# Substitutions in a minibinder against a Paenibacillus DUF4363 protein

The target, a DUF4363 family protein from Paenibacillus: MKRILLSLYIIALITACSSNSSKQQALSIIDRNLDAIISNGKIQASSNPADYINANLEGYSEILNTGNEGLDYLMNELKESPDNGLREWIIAKACEDMLKDQAPDAPWASGKEWLRVYGESREINQQRGDL

The starting minibinder, 82 residues long: MKVEAKFFNYLGDYWYHIYEVDGKLVAFSADSEGKVTYEDDEEPIKKIIEKGIINDDINFNKKLPEHIAKVAKEKYGIDLLQ

In silico complex, binder last:
Amino acid sequence: MKRILLSLYIIALITACSSNSSKQQALSIIDRNLDAIISNGKIQASSNPADYINANLEGYSEILNTGNEGLDYLMNELKESPDNGLREWIIAKACEDMLKDQAPDAPWASGKEWLRVYGESREINQQRGDL
Amino acid sequence: MKVEAKFFNYLGDYWYHIYEVDGKLVAFSADSEGKVTYEDDEEPIKKIIEKGIINDDINFNKKLPEHIAKVAKEKYGIDLLQ
């Protein structure tokens, strides 16, 4: 009986750690790779933000591979950020790439603008769905 | 001389910094290797403004205005940071 109770306790701990570990891995992967892309010492101050992504496609791919948990984190980071610079642009580009054909078609020049365009796209689709 | 800095995306290719210098617009951009492109012709700048999406957030790559200002002064004799 004691060994059975211990095994159930260990199984419950593993399940909880796995779920919490998956979220923490997504956040850590995103934050580390965003920092590496933005702070790439091999790039001068480029006027093209895509150059930062292109110089670290492996790190960018790791962000995209975080799936829906990463997308939720990126969306919230973009919503909560007080800034609207290079970091926010790269976040928005990642969100757009992760959404694929669900991403809005409208052009955008900043992360905050992408978030607004995305919100408008979802509002239009909801109205049509209600009809 | 009045200097204004604006950022905008020109159809996803380059972000241009547009300044007003002595009543005329000039445009700068930089590539990933730090090479600066300079434009002072009215028609190309007008096309950039018409086709671009204006991003007025001056905090976009914070080192970019400093780099452009250095090249503007050294290569073109334009003082953007008066």

The site comprises the target's Q44–N48 loop, the helix carrying P49 and Y52, the N84–W89 segment and the P107–S110 loop. Binder residues W15 and A30 hydrogen-bond to the backbone of target S47, while binder I53, F60 and L64 supply nonpolar packing.

All structures and binding effects here are computed predictions, not measurements. Each trial modifies the best binder so far, called the reference, and is compared with it.

## 1. W15→V and G34→Q

Introduced into the starting design, W15→V and G34→Q produce a large predicted loss in binding. In strand 2, binder W15 rests against target P49, W89 and A109, while G34, in strand 4, grazes target Q44. Valine may cover that patch poorly, or glutamine may not fit in place of glycine, but the variant cannot be placed reliably enough to tell.

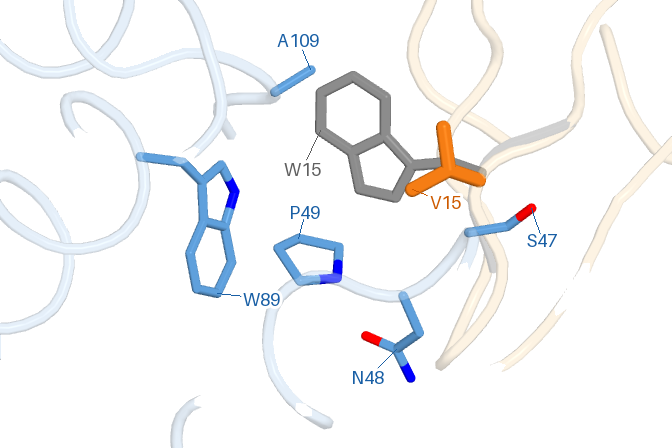
W15→V overlaid on the earlier pose, with the old side chain gray, the new one orange, and target S47, P49, W89 and A109 blue. In every panel, a dashed line is a polar contact in that particular model; the description keeps to bonds found in a majority of the models.

## 2. N9→V

The N9→V variant is predicted to bind more strongly than the reference, and replaces it. This strand 1 position gives up its contact with target A109, and binder N61 loses its hydrogen bond to target Y52. However, binder Y10 now meets target P49, and binder W15 reaches target L86 and hydrogen-bonds to the A109 backbone. Valine favors strands, so it may help position its neighbors.

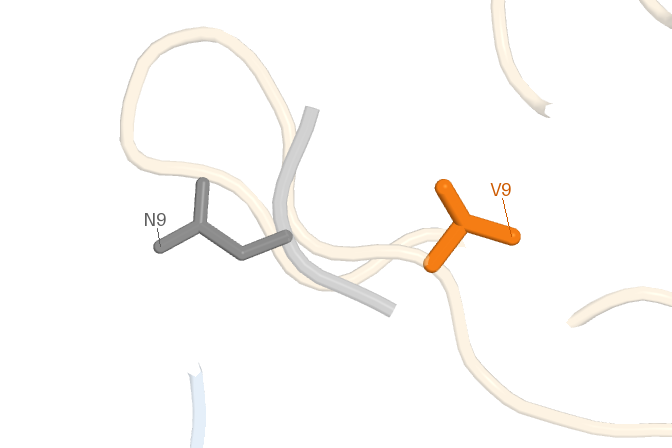
N9→V, with the old binder overlaid on the new pose and no target residue near enough to draw.

## 3. S29→A and E33→T

In the presence of S29→A and E33→T, predicted binding appears enhanced, and both are kept. Position 29, in strand 3, still only brushes target S47, as loop position 33 does target Q44. The contacts do not explain the gain.

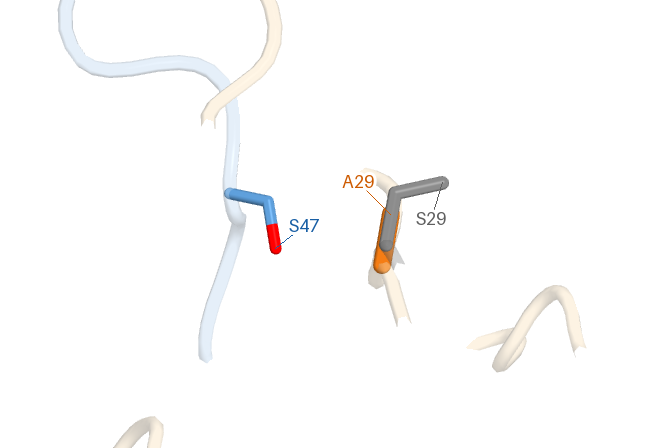
S29→A beside target S47.

## 4. W15→M and K63→P

After W15→M and K63→P, the binder is expected to show a large loss in affinity. Methionine lacks the tryptophan's packing against target P49, L86 and W89, and backbone pairing with target S47 is lost. In helix 2, proline gives up the lysine's contacts with target Q44 and A45. Either change could be responsible.

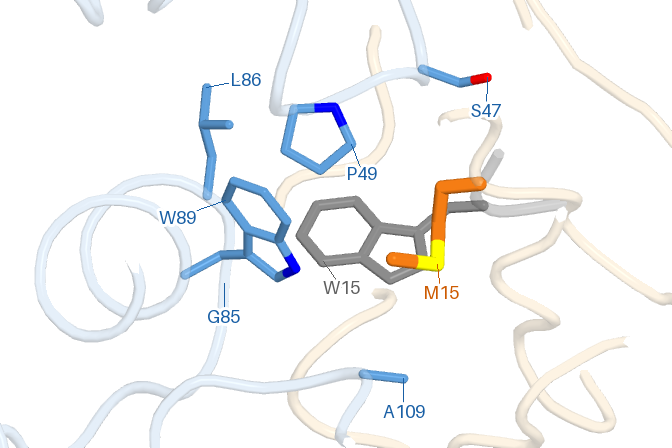
W15→M among target S47, P49, L86, W89 and A109.

## 5. W15→M

Modelling estimates that W15→M alone leaves binding about the same, so the reference stands. The ring's contacts disappear, but backbone pairing with target S47 survives. In apparent compensation, binder N55 hydrogen-bonds to target A109, and binder F60 engages target L86 and W89. The previous loss therefore seems to involve K63→P, alone or together with methionine.

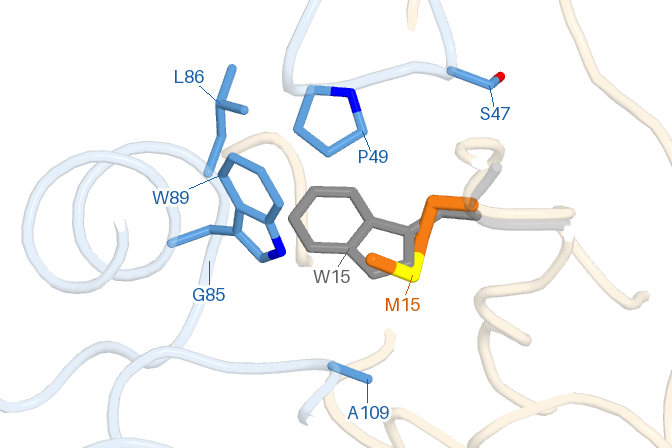
W15→M with target S47, P49, G85, L86 and W89.

## 6. Y10→A and N55→E

Introduced into the reference, Y10→A and N55→E produce a predicted loss in binding. In strand 1, alanine keeps contact with target A109 but cannot reach P49. In strand 5, glutamate gains hydrogen bonds to target N84 and S110, yet lies near the negative charge of target E113. Lost packing or repulsion may outweigh the new bonds.

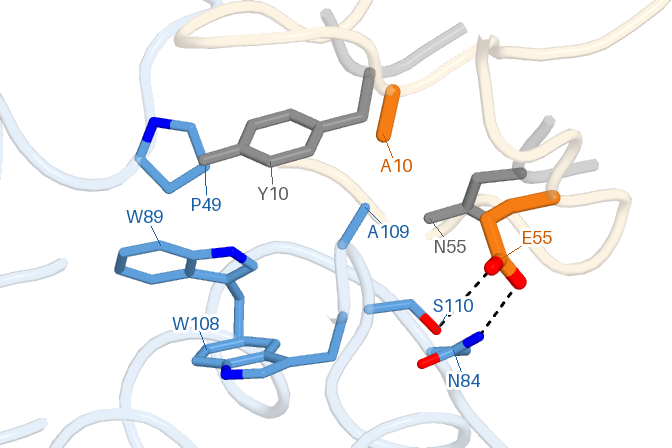
Y10→A and N55→E near target P49, N84, A109 and S110.

## 7. Y10→L and D13→M

The variant with Y10→L and D13→M is predicted to bind far less strongly than the reference. It removes a ring that lies against target P49 and A109, and a loop aspartate at the fringe of target S47–P49. No dependable pose emerges, leaving the cause uncertain.

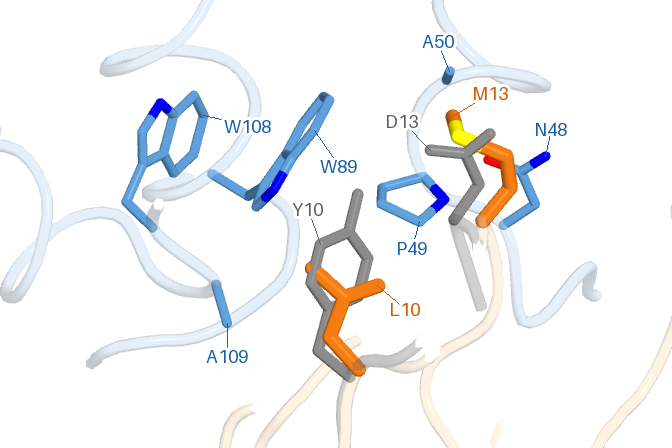
Y10→L and D13→M with target N48, P49, W89 and A109.

## 8. Y10→H and F60→Y

With Y10→H and F60→Y present, computed binding appears greatly diminished. The smaller, more polar histidine loses target P49 and only skims A109. Loop residue Y60 packs more fully against target G85 and L86, while binder W15 loses its contact with the latter. Weaker packing at position 10 is plausible as a cause, but is not isolated.

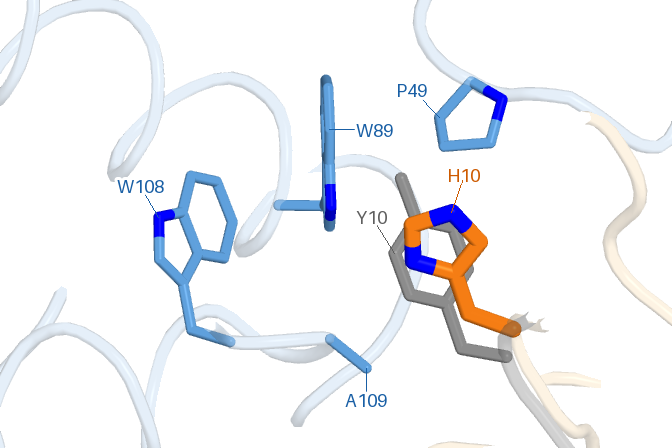
Y10→H near target P49, W89, W108 and A109.

## 9. W15→M and P65→F

After W15→M and P65→F, the binder is expected to gain affinity, and becomes the reference. Binder M15 keeps the hydrogen bonds to target S47 and touches A109. Binder N55 bonds to the target's A109 backbone, while binder F60 meets target P49 and pairs with the L86 backbone.

Since W15→M alone is about neutral, P65→F probably makes the difference. Position 65, in helix 2, has no lasting target contact before or after, which suggests an indirect effect.

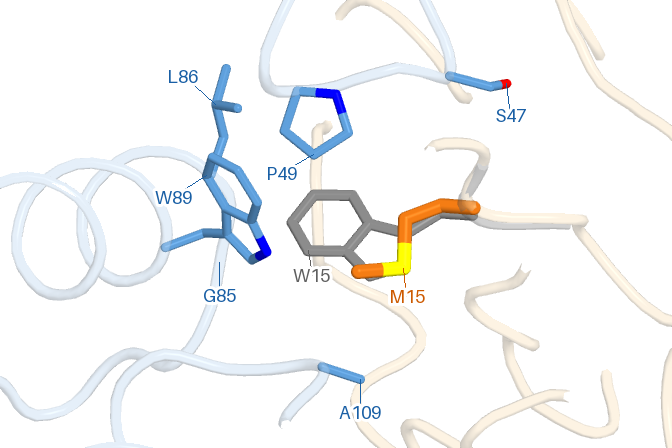
W15→M facing target S47, P49, L86, W89 and A109.

## 10. A30→T and K63→Y

Modelling estimates that A30→T with K63→Y sharply diminishes binding. In strand 3, binder A30 pairs with target S47, whereas binder K63 only grazes target I43–A45. A branched threonine might crowd the pairing, but the variant has no reliable pose to inspect.

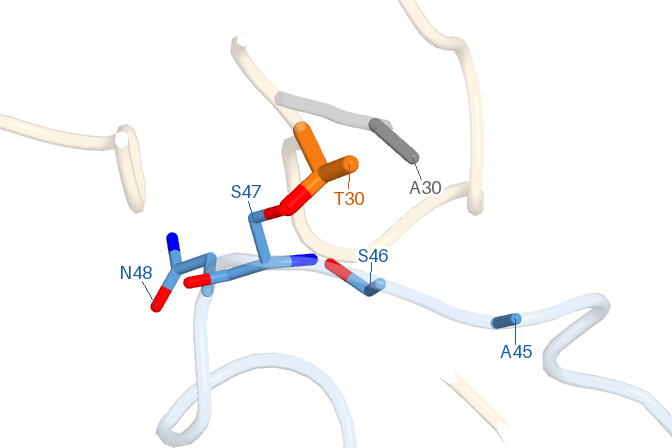
A30→T overlaid on the earlier pose beside target A45, S46, S47 and N48.

## 11. Y10→F and M15→F

Introduced into the reference, Y10→F and M15→F produce a predicted loss in binding. Binder F10 retains packing against target P49 and A109, and binder F15 adds target P49 and W89. These contacts do not account for the loss, which could reflect the missing hydroxyl or the stiffer side chain at 15.

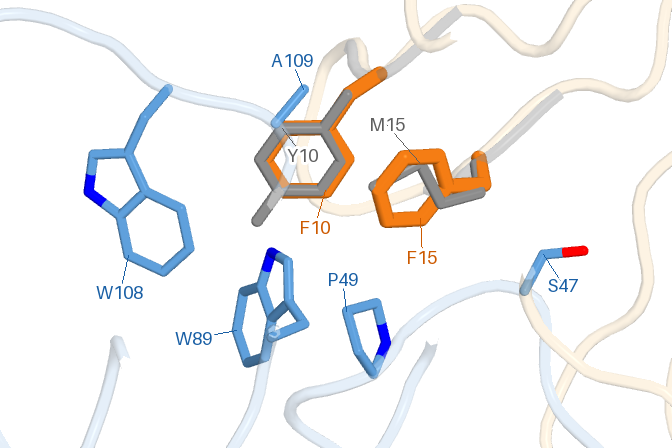
Y10→F and M15→F among target S47, P49, W89 and A109.

## 12. A30→T

The A30→T variant is predicted to bind far less strongly than the reference. Threonine retains a hydrogen bond to target S47 but loses the backbone-to-backbone pairing, and binder M15 leaves target A109. This substitution suffices for a large loss, probably because the backbones approach too closely to admit a branched side chain.

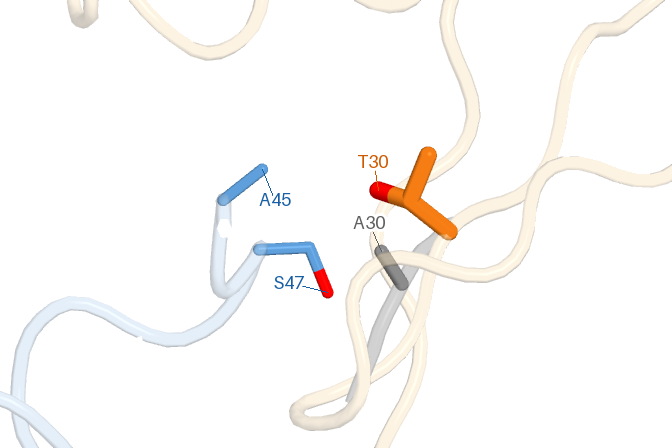
A30→T beside target A45 and S47.

## 13. D13→N and M15→Y

In the presence of D13→N and M15→Y, predicted binding appears diminished. Position 13 remains peripheral. Tyrosine lies against target P49 and W89 and bonds to the A109 backbone, but binder N55 loses its own bond there, and binder D57 leaves target N84. The ring may gain contacts at its neighbors' expense, although D13→N could contribute.

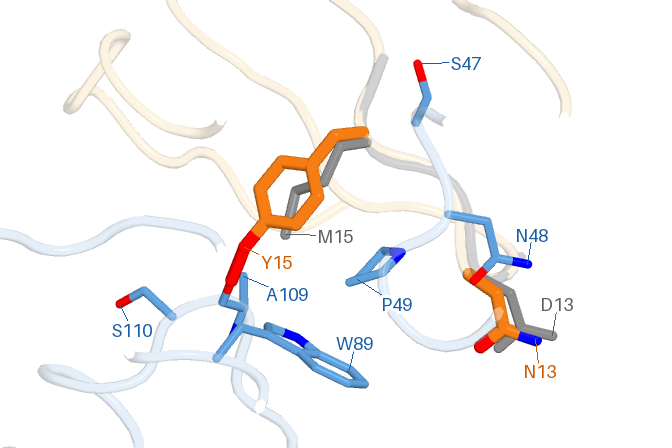
D13→N and M15→Y near target N48, P49, W89 and A109.

## 14. Y10→R

After Y10→R, the binder is expected to lose affinity. Arginine keeps target A109 and hydrogen-bonds to the W108 backbone, but abandons target P49, toward which binder M15 shifts from A109. The flexible, charged chain seems a poor replacement for tyrosine on this largely nonpolar surface.

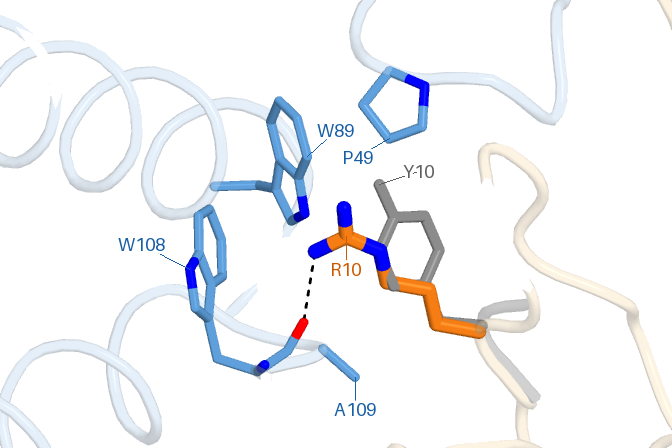
Y10→R with target P49, W89, W108 and A109.

## 15. D31→E and N61→K

Modelling estimates that D31→E with N61→K hardly changes binding, and neither is kept. Position 31, in strand 3, stays marginal to target A45 and S46. At loop position 61, lysine trades a hydrogen bond to target Y52 for one to the Q44 backbone, adding packing against target I38 and Y52. Contacts lost by binder M15, S32 and F60 may offset this.

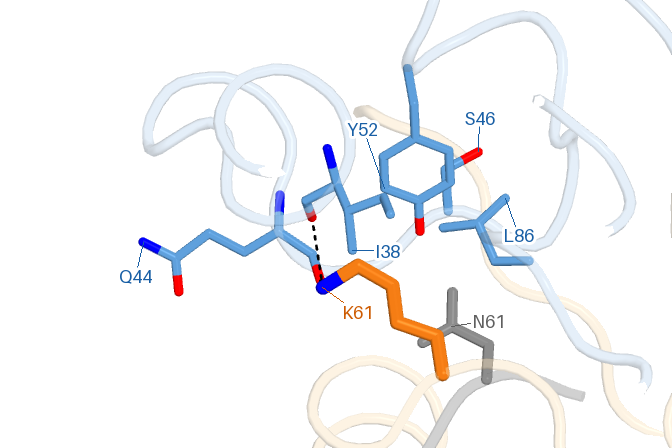
N61→K among target I38, Q44, Y52 and L86.

## 16. I58→L and K63→P

Introduced into the reference, I58→L and K63→P produce a predicted gain in binding, and both are kept. Loop position 58 makes no persistent target contact either way, and binder P63 just brushes target A45. Binder S32 gains target I43, while binder H67 loses target A45. These shifts hardly explain the gain, but comparison with trial 4 suggests that proline's effect depends on the surrounding sequence.

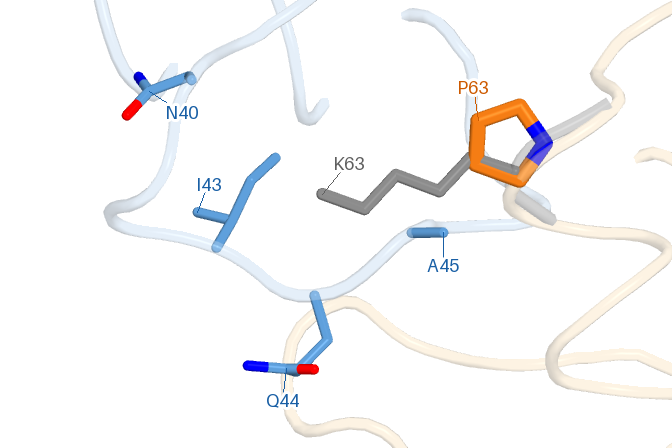
K63→P near target N40, I43, Q44 and A45.

## The resulting design

The best design is that of trial 16: MKVEAKFFVYLGDYMYHIYEVDGKLVAFAADSTGKVTYEDDEEPIKKIIEKGIINDDLNFNKPLFEHIAKVAKEKYGIDLLQ

It carries N9→V, W15→M, S29→A, E33→T, I58→L, K63→P and P65→F. Its interface is confidently modelled, and it is predicted to bind far better than the start.

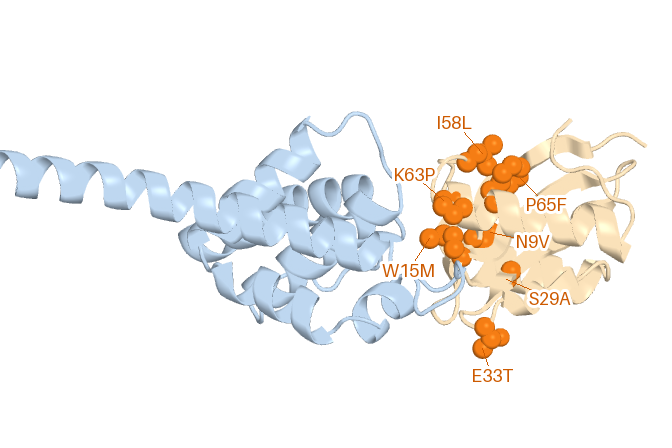
The final complex, with the target pale blue, the binder pale orange and side chains that differ from the start as orange spheres.

## What this target wants

The predictions favor backbone pairing with the target's loop: binder positions 15 and 30 with target S47, and binder S32 with target Q44. Position 30 does better as a small alanine than as threonine. Position 15 accepts methionine or tryptophan, whereas valine, phenylalanine and tyrosine, each tried only alongside another substitution, fare worse. At position 10, tyrosine is favored over every variant tried.

Around this core, the models favor nonpolar packing by binder I53 on target P107–A109, binder F60 on target P49, L86 and W89, and binder L64 on target A45–S47. Binder N55 and N61 add neutral hydrogen bonds, and an acid near target E113 is probably best avoided.

Overall, the predictions favor preserving the central pairing while varying positions with little direct contact, and they discourage trading that pairing or the Y10 packing for extra bulk or a new hydrogen bond.